A helical minibinder against a ribbon-helix-helix protein

A serine, offering both its hydroxyl and its backbone for hydrogen bonding, sat amid the arginine-rich strands that formed this binding site. The target was a predicted DNA-binding protein from Hyphomicrobiales with a ribbon-helix-helix domain, and the binder was a 70-residue miniprotein. Every structure and outcome here was computed, and none was measured in an assay.

Target sequence: MCKLFINADADLWRTRLKSVRLNGFSTSVRLENLYWRVLEEIAGRDGMSLGQLLARLHGELIETHGDGENFASFLRVCCGRYLMLQLAGEVPRELDRSIRELDADGILAREARRLAPAPRSPQRASASGASLSERPVP

Starting binder: SVEAFIREVERFLESGDDDEASLWSYITGILDILDEGDGLSEEQRRELEALKERLEEALEEVYEARERAQ

Structure prediction before any mutation:
């Protein structure tokens, strides 16, 4: 296994700082070139520039978590999830297929089930009283 | 004028000055010009992008030097 990882293209490992306009202010983001390439691929699938994608993701991070701290870490996770979702067959590998048009709710629900611990002999919910009495899956 | 701004950024970079506030001021100015986009030639756009990359490299060096001092 040593050759597969250590002999990868060194440019993928090199970090690059890029300046971007985010929702009315400018900042810098430092990522390895591997991640810049993945983010550019993601942006291109929906006809967005890299800057437009970053501004959207930053806004979503603030809206969900109240601040933009760890933005670089969040971006790396987005890249990793994108690739994992391609492997799972949830995101098409064809680059002319839009991400924004995907069934995000369905994809997220299936991902959550794949990540959940295996259920213990669960009691079947009554069909005649269908409700949320069962423990929700995260 | 865009040409005058380009020459000013070039002079700054050639001076070796690495003042962080100045680096950010020039980066912000380039981002503003590229965002408006009106009247830019293809050559001017390429030149602005190249200058932005050089400013970003200088900014990265400032941050790395700061980290080493800590």
């Amino acid at each position: 296994m040593c050759k597969l990882f250590i002999n990868a293209d060194a440019d993928l490992w090199r970090t690059r700082l890029k300046s971007v306009r985010l929702n009315g202010f400018s900042t810098s983001v430092r990522l390895e070139n591997l991640y810049w390439r993945v983010l550019e691929e993601i942006a291109g699938r929906d006809g967005m520039s890299l800057g437009q994608l970053l501004a959207r993701l930053h806004g979503e991070l603030i809206e969900t978590h109240g601040d933009g701290e760890n933005f670089a870490s969040f971006l790396r996770v987005c890249c990793g999830r994108y690739l994992m979702l391609q492997l799972a067959g949830e995101v098409p590998r064809e680059l002319d297929r839009s991400i924004r048009e995907l069934d995000a709710d369905g994809i997220l629900a299936r991902e959550a089930r794949r990540l959940a611990p295996a259920p213990r002999s669960p009691q079947r919910a009554s069909a005649s009283g269908a409700s949320l009495s069962e423990r929700p899956v995260p | 004028s865009v040409e005058a701004f380009i020459r000013e950024v070039e002079r700054f970079l050639e001076s070796g000055d690495d003042d962080e506030a100045s680096l950010w001021s020039y980066i912000t100015g380039i981002l503003d010009i590229l965002d408006e986009g009106d009247g830019l030639s293809e050559e001017q756009r390429r030149e602005l992008e190249a200058l932005k990359e050089r400013l970003e490299e200088a900014l990265e060096e400032v941050y790395e030097a700061r980290e080493r001092a800590q």

At the start, the binder's second helix placed Trp24 against target Ser19, Thr27 and Ser28, Leu31 against Val20, and Asp32 in a salt bridge with Arg21. From its third helix, Lys52 and Glu56 hydrogen-bonded to target Ser19, Glu60 paired with Arg30, and Tyr63 rested on Leu17. Each variant carried one binder mutation and was compared with the working design, the best found up to that point.

1. For E56Q, the prediction was weaker binding. Glu56, in the third helix, had lain along target Leu17, Lys18 and Ser19, hydrogen-bonding to the serine's backbone and side chain. Glutamine kept the length but removed the charge, and the variant could not be placed reliably. The negative charge may have mattered on this basic surface.

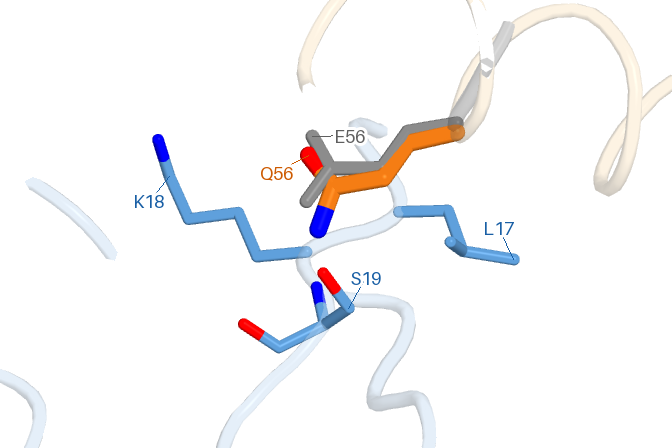
E56Q, overlaid on the earlier design's pose beside target Leu17, Lys18 and Ser19, with the old side chain gray, the new one orange and target residues blue. Only one of the repeated predictions is pictured each time, with dashes for its possible hydrogen bonds; the text counts only contacts that most of the models share.

2. In the model, I27V appeared neutral. Ile27, in the second helix, only grazed target Ser19, so trimming it may have cost little. The variant's pose was uncertain, however, which left that reading tentative, and isoleucine stayed.

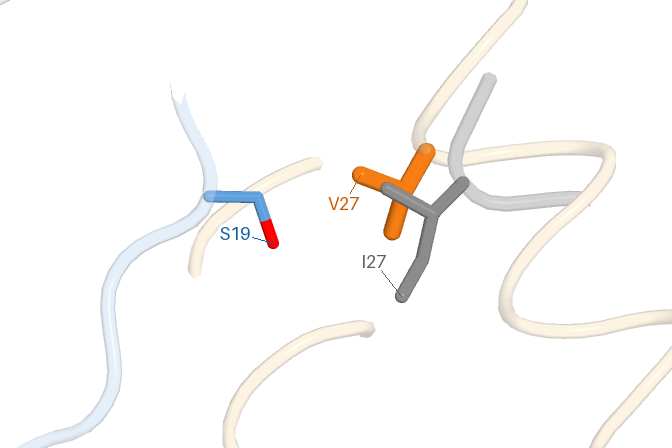
I27V near target Ser19.

3. The computed result for E60Q was greatly improved binding. Glu60 gave up its salt bridge with target Arg30, while Gln60 hydrogen-bonded to the backbone of Thr15 and Leu17 and packed against Arg16 and Leu17. Binder Leu59 also reached Leu17, although Trp24 lost touch with Ser19. A neutral side chain probably lay against the strand more easily than a carboxylate, which is costly to strip of water. This became the working design.

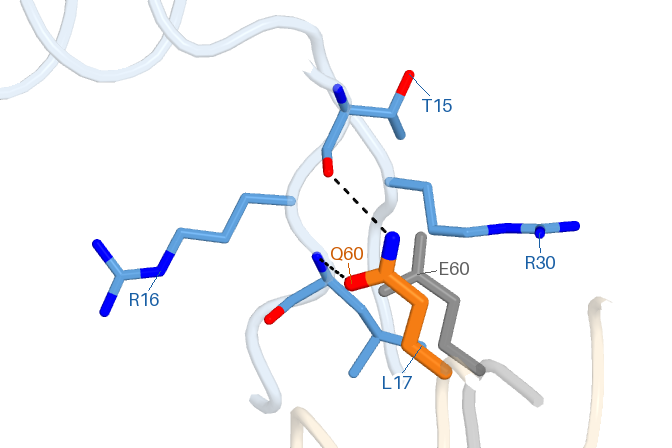
E60Q with target Thr15, Arg16, Leu17 and Arg30.

4. The E56W form was predicted to grip the target far less tightly. The glutamate's packing and its hydrogen bonds to target Ser19 gave way to a complex with no dependable pose. Tryptophan lacked the charge, and its bulk may also have crowded the strand.

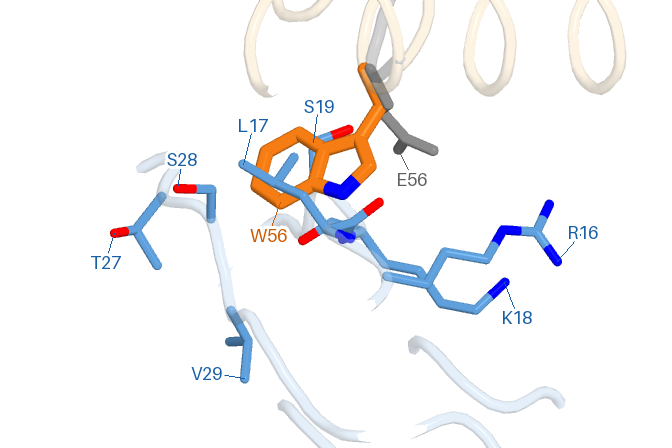
E56W, overlaid on the earlier design's pose, with target Arg16 to Ser19 and Thr27 to Val29.

5. The Y63V variant was expected to bind more tightly than the working design. Tyr63, in the third helix, had rested on target Leu17, whereas valine merely brushed Arg30. Neighboring binder Glu64 gained a hydrogen bond to Thr15 and a salt bridge with Arg30, so removing the ring may have let this end of the helix settle better. Y63V was carried forward alongside E60Q.

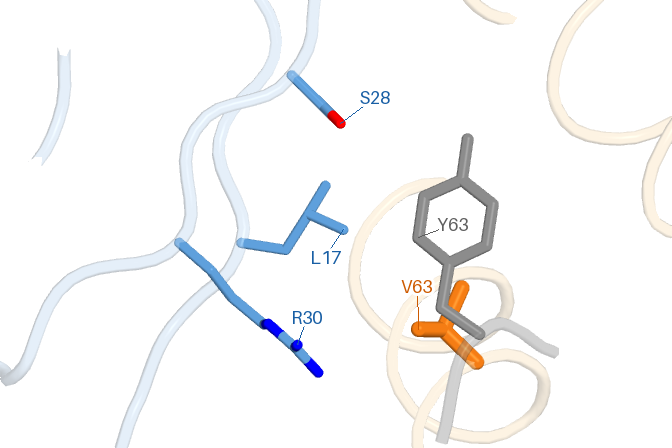
Y63V with target Leu17, Ser28 and Arg30.

6. For Q60L, the prediction was no difference. Leucine could not make glutamine's hydrogen bonds to target Thr15 and Leu17, but it packed against Thr15, Arg16, Leu17 and Arg30. Binder Glu64 lost its polar contacts as well. Packing apparently compensated, suggesting that position 60 needed a neutral, well-fitting side chain more than an amide in particular. Glutamine was retained.

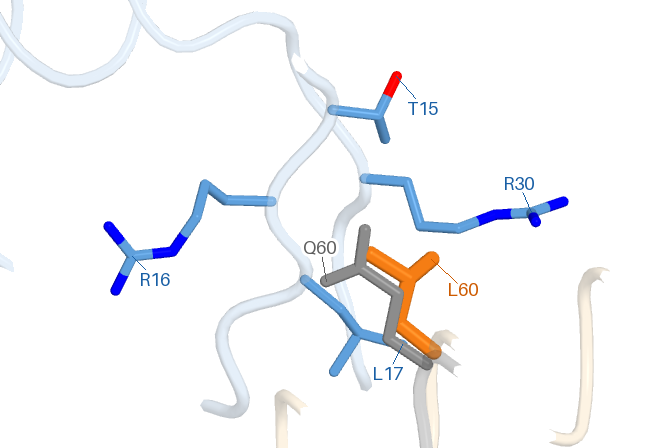
Q60L with target Thr15, Arg16, Leu17 and Arg30.

7. By calculation, E36P appeared to leave binding unchanged. Neither residue at this second-helix position made lasting contact with the target. Proline often disrupts helices, but any distortion here seemed not to matter to the interface. The mutation was not kept.

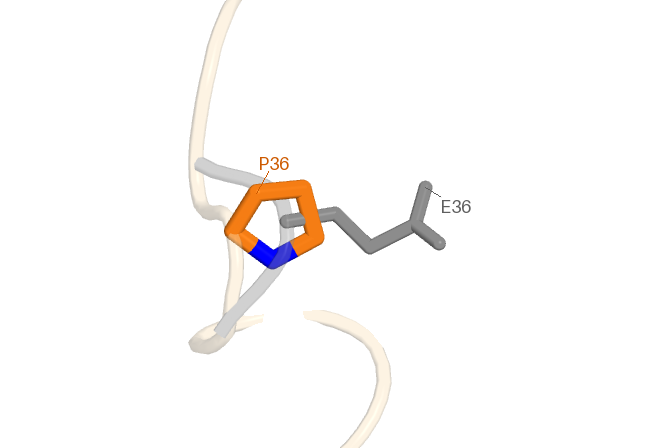
E36P, with no target residue close enough to be drawn.

8. The modelled outcome of E64N was much poorer binding. Glu64 had hydrogen-bonded to target Thr15 and paired with Arg30, while asparagine only skimmed the arginine. Binder Gln60 also lost a hydrogen bond to Thr15. The shorter, uncharged side chain probably could not hold this end of the site together.

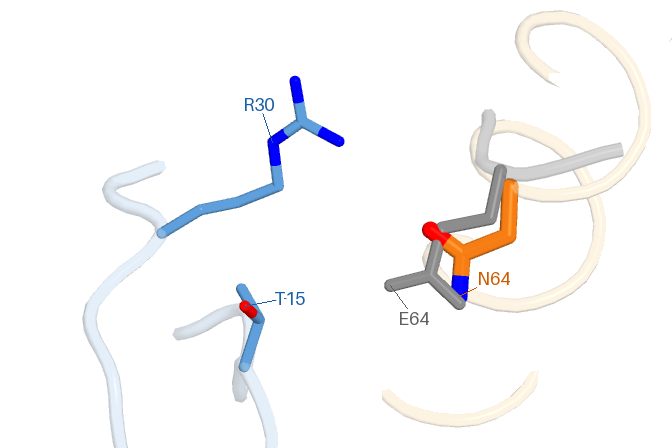
E64N with target Thr15 and Arg30.

9. The I27D form gripped the target less tightly in the prediction. Aspartate turned a glancing contact with target Ser19 into a hydrogen bond, and binder Lys52 gained contacts with the same serine. However, Trp24 came away from target Ser26 and Thr27, and binder Leu59 from Leu17. The new polar contacts apparently did not repay the lost packing.

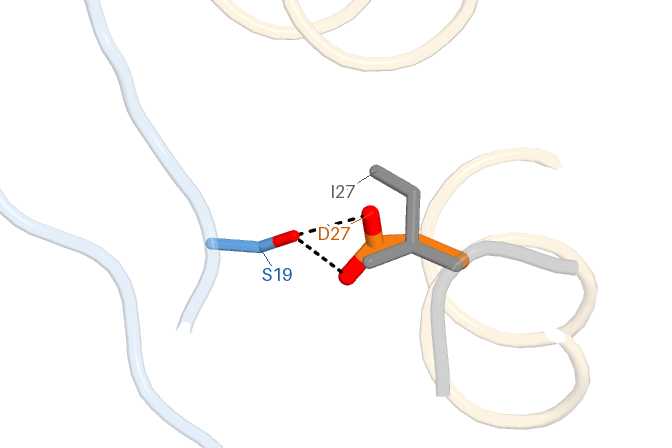
I27D near target Ser19.

10. The L59Q variant was expected to bind far less tightly than the working design. Glutamine still touched target Leu17, as leucine had, but binder Glu56 lost its packing on Leu17 and a hydrogen bond to Ser19, and Gln60 lost one to Thr15. A hydrophobic partner for Leu17 seemed to steady the neighboring contacts of the third helix.

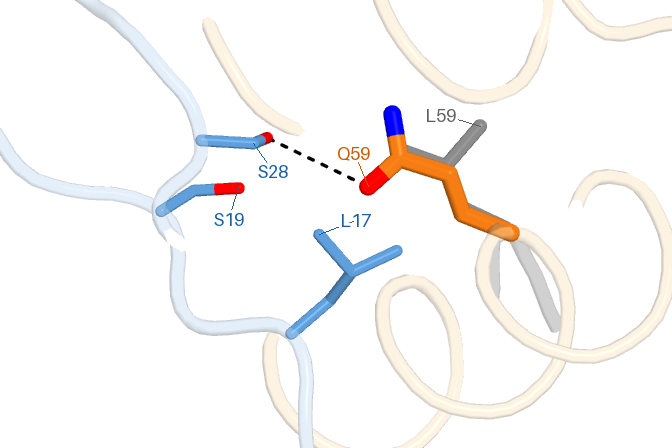
L59Q with target Leu17, Ser19 and Ser28.

11. For I27Q, the prediction was much weaker binding. Gln27 packed against target Ser19 and hydrogen-bonded to it, and binder Asp35 gained a salt bridge with Arg21. Meanwhile, binder Glu56 lost a hydrogen bond to Ser19, and both Gln60 and Glu64 lost hydrogen bonds to Thr15. As with aspartate, a polar group here appeared to engage the serine at the expense of the wider interface.

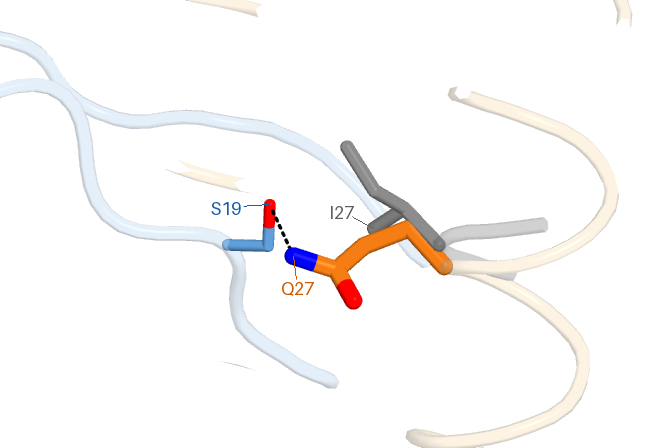
I27Q near target Ser19.

12. In the model, E56D appeared to strengthen binding. Aspartate preserved the packing along target Leu17, Lys18 and Ser19 and the hydrogen bonds to the serine. In the second helix, Ile27 now packed on Ser19, Leu31 shifted from Ser19 to Arg21, and Asp35 paired with Arg21, although Gln60 in the third lost a hydrogen bond to Thr15. The same charge on a shorter side chain may have let the binder sit closer. E56D joined the working design.

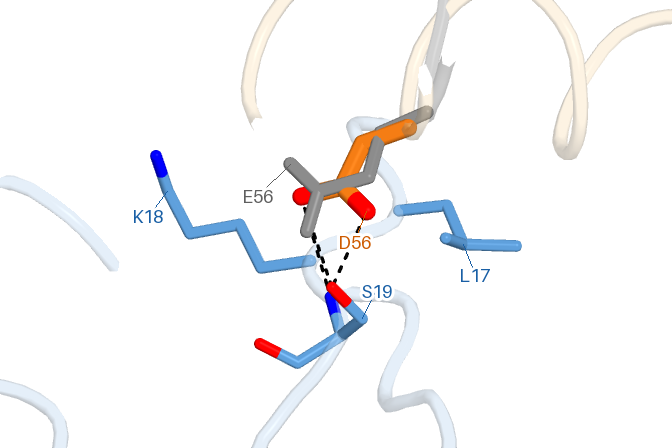
E56D with target Leu17, Lys18 and Ser19.

13. The computed result for D32E was unaffected binding. Either acid formed the salt bridge from the second helix to target Arg21, whose flexible side chain could presumably accommodate both lengths. Binder Leu31 gained contact with Ser19 as Trp24 lost it. Aspartate stayed.

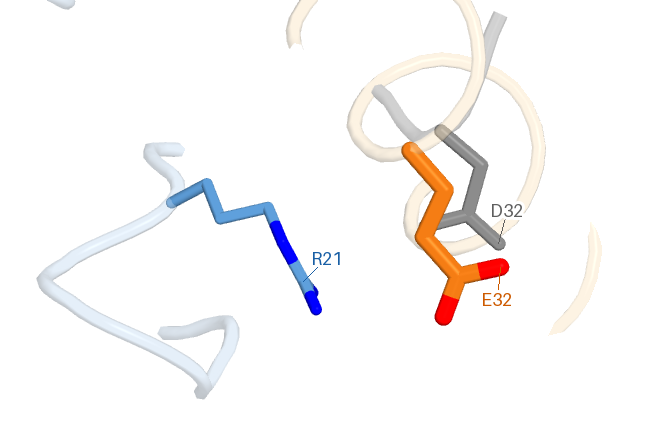
D32E with target Arg21.

14. The V63E form was predicted to grip the target about as tightly. Glutamate exchanged valine's faint contact with target Arg30 for a hydrogen bond to Ser28, with no net benefit. Position 63 thus accepted quite different chemistries, consistent with tyrosine's ring having been the hindrance. Valine remained.

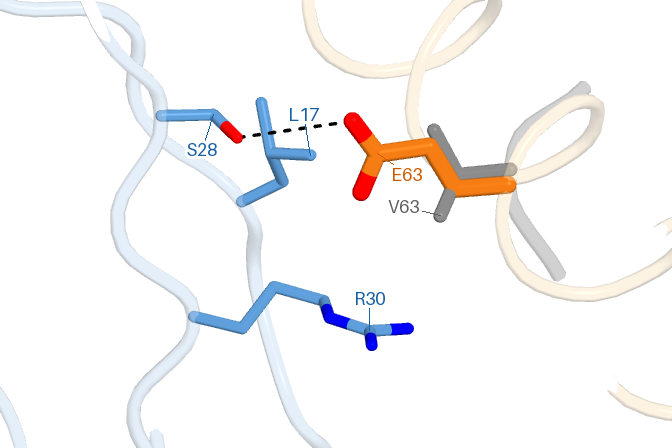
V63E with target Leu17, Ser28 and Arg30.

15. The L59F variant was expected to bind about as well as the working design. Phenylalanine packed on target Leu17 just as leucine had. Binder Leu31 moved from Arg21 to Ser19, while Trp24 lost contact with Ser28 and Ile27 with Ser19. Set beside L59Q, this suggested that hydrophobicity mattered more than exact shape. Leucine was kept.

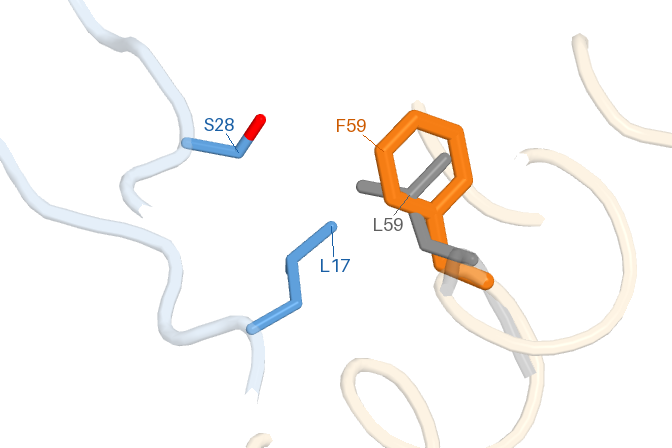
L59F with target Leu17 and Ser28.

16. For D56N, the prediction was far weaker binding. Asp56 had fitted along target Leu17, Lys18 and Ser19 and hydrogen-bonded to the serine, but its nearly same-sized amide yielded no trustworthy pose. Echoing E56Q, this pointed to the carboxylate, perhaps as a stronger hydrogen-bond acceptor or through attraction to the basic surroundings.

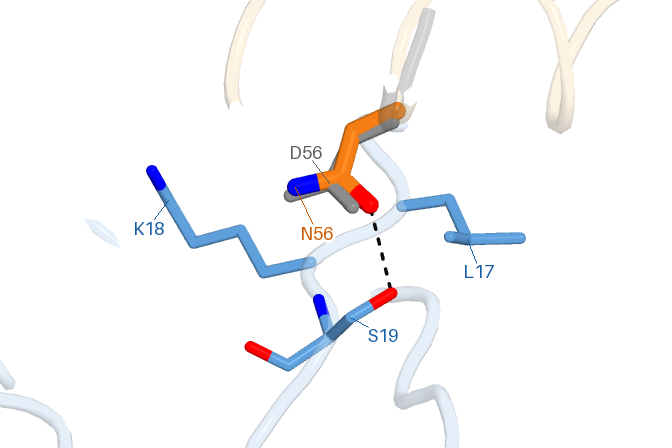
D56N with target Leu17, Lys18 and Ser19.

17. By calculation, E67W appeared to compromise binding. Glu67, near the end of the third helix, had formed a salt bridge with target Arg30, whereas tryptophan found no stable contact. The likely cost was an ion pair lost with nothing to replace it, and glutamate stayed.

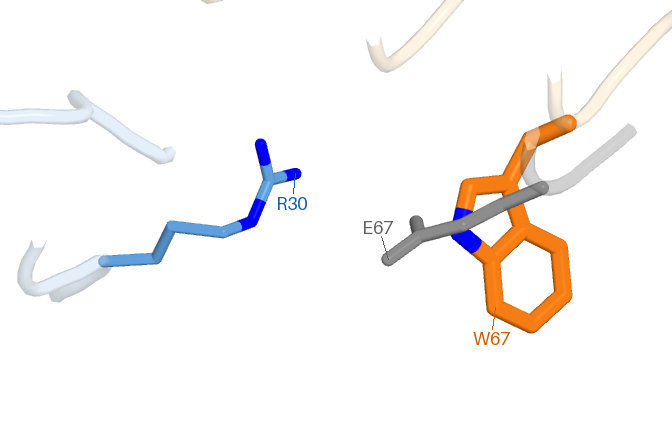
E67W with target Arg30.

The best design overall combined E56D+E60Q+Y63V. It was predicted to bind far better than the starting binder, and its interface was modelled with confidence.

Final binder: SVEAFIREVERFLESGDDDEASLWSYITGILDILDEGDGLSEEQRRELEALKERLDEALQEVVEARERAQ

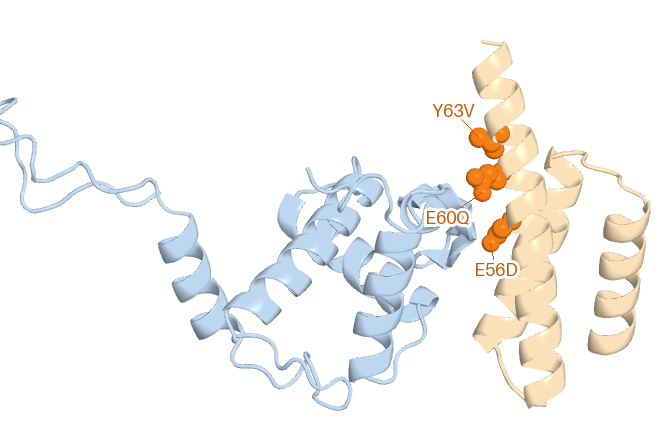
The final complex, with the target pale blue, the binder pale orange and side chains that differ from the start as orange spheres.

The predictions favored a binder that met the target's strands with acids at chosen points and uncharged packing between them. At the center, binder position 56 needed a carboxylate against target Ser19, preferably aspartate, with Lys52 also bonding to that serine. Position 59 needed a hydrophobic partner for target Leu17, either leucine or phenylalanine. Position 60 preferred a neutral residue along Thr15 to Leu17, with glutamine and leucine serving equally.

At the flanks, the predictions favored acids facing the target's arginines: either acid at binder position 32, joined by Asp35, for Arg21, and Glu67 for Arg30. Glu64 also mattered when tested, although it was not among the final design's main contacts. Trp24 packed on target Ser19, Thr27 and Ser28 but was never varied, and position 27 did best as an aliphatic residue.

The choices to avoid, on these predictions, were amides or tryptophan at 56, polar residues at 27 or 59, glutamate at 60, tyrosine at 63, asparagine at 64 and tryptophan at 67. A new hydrogen bond was a poor bargain when it unsettled the contacts around it.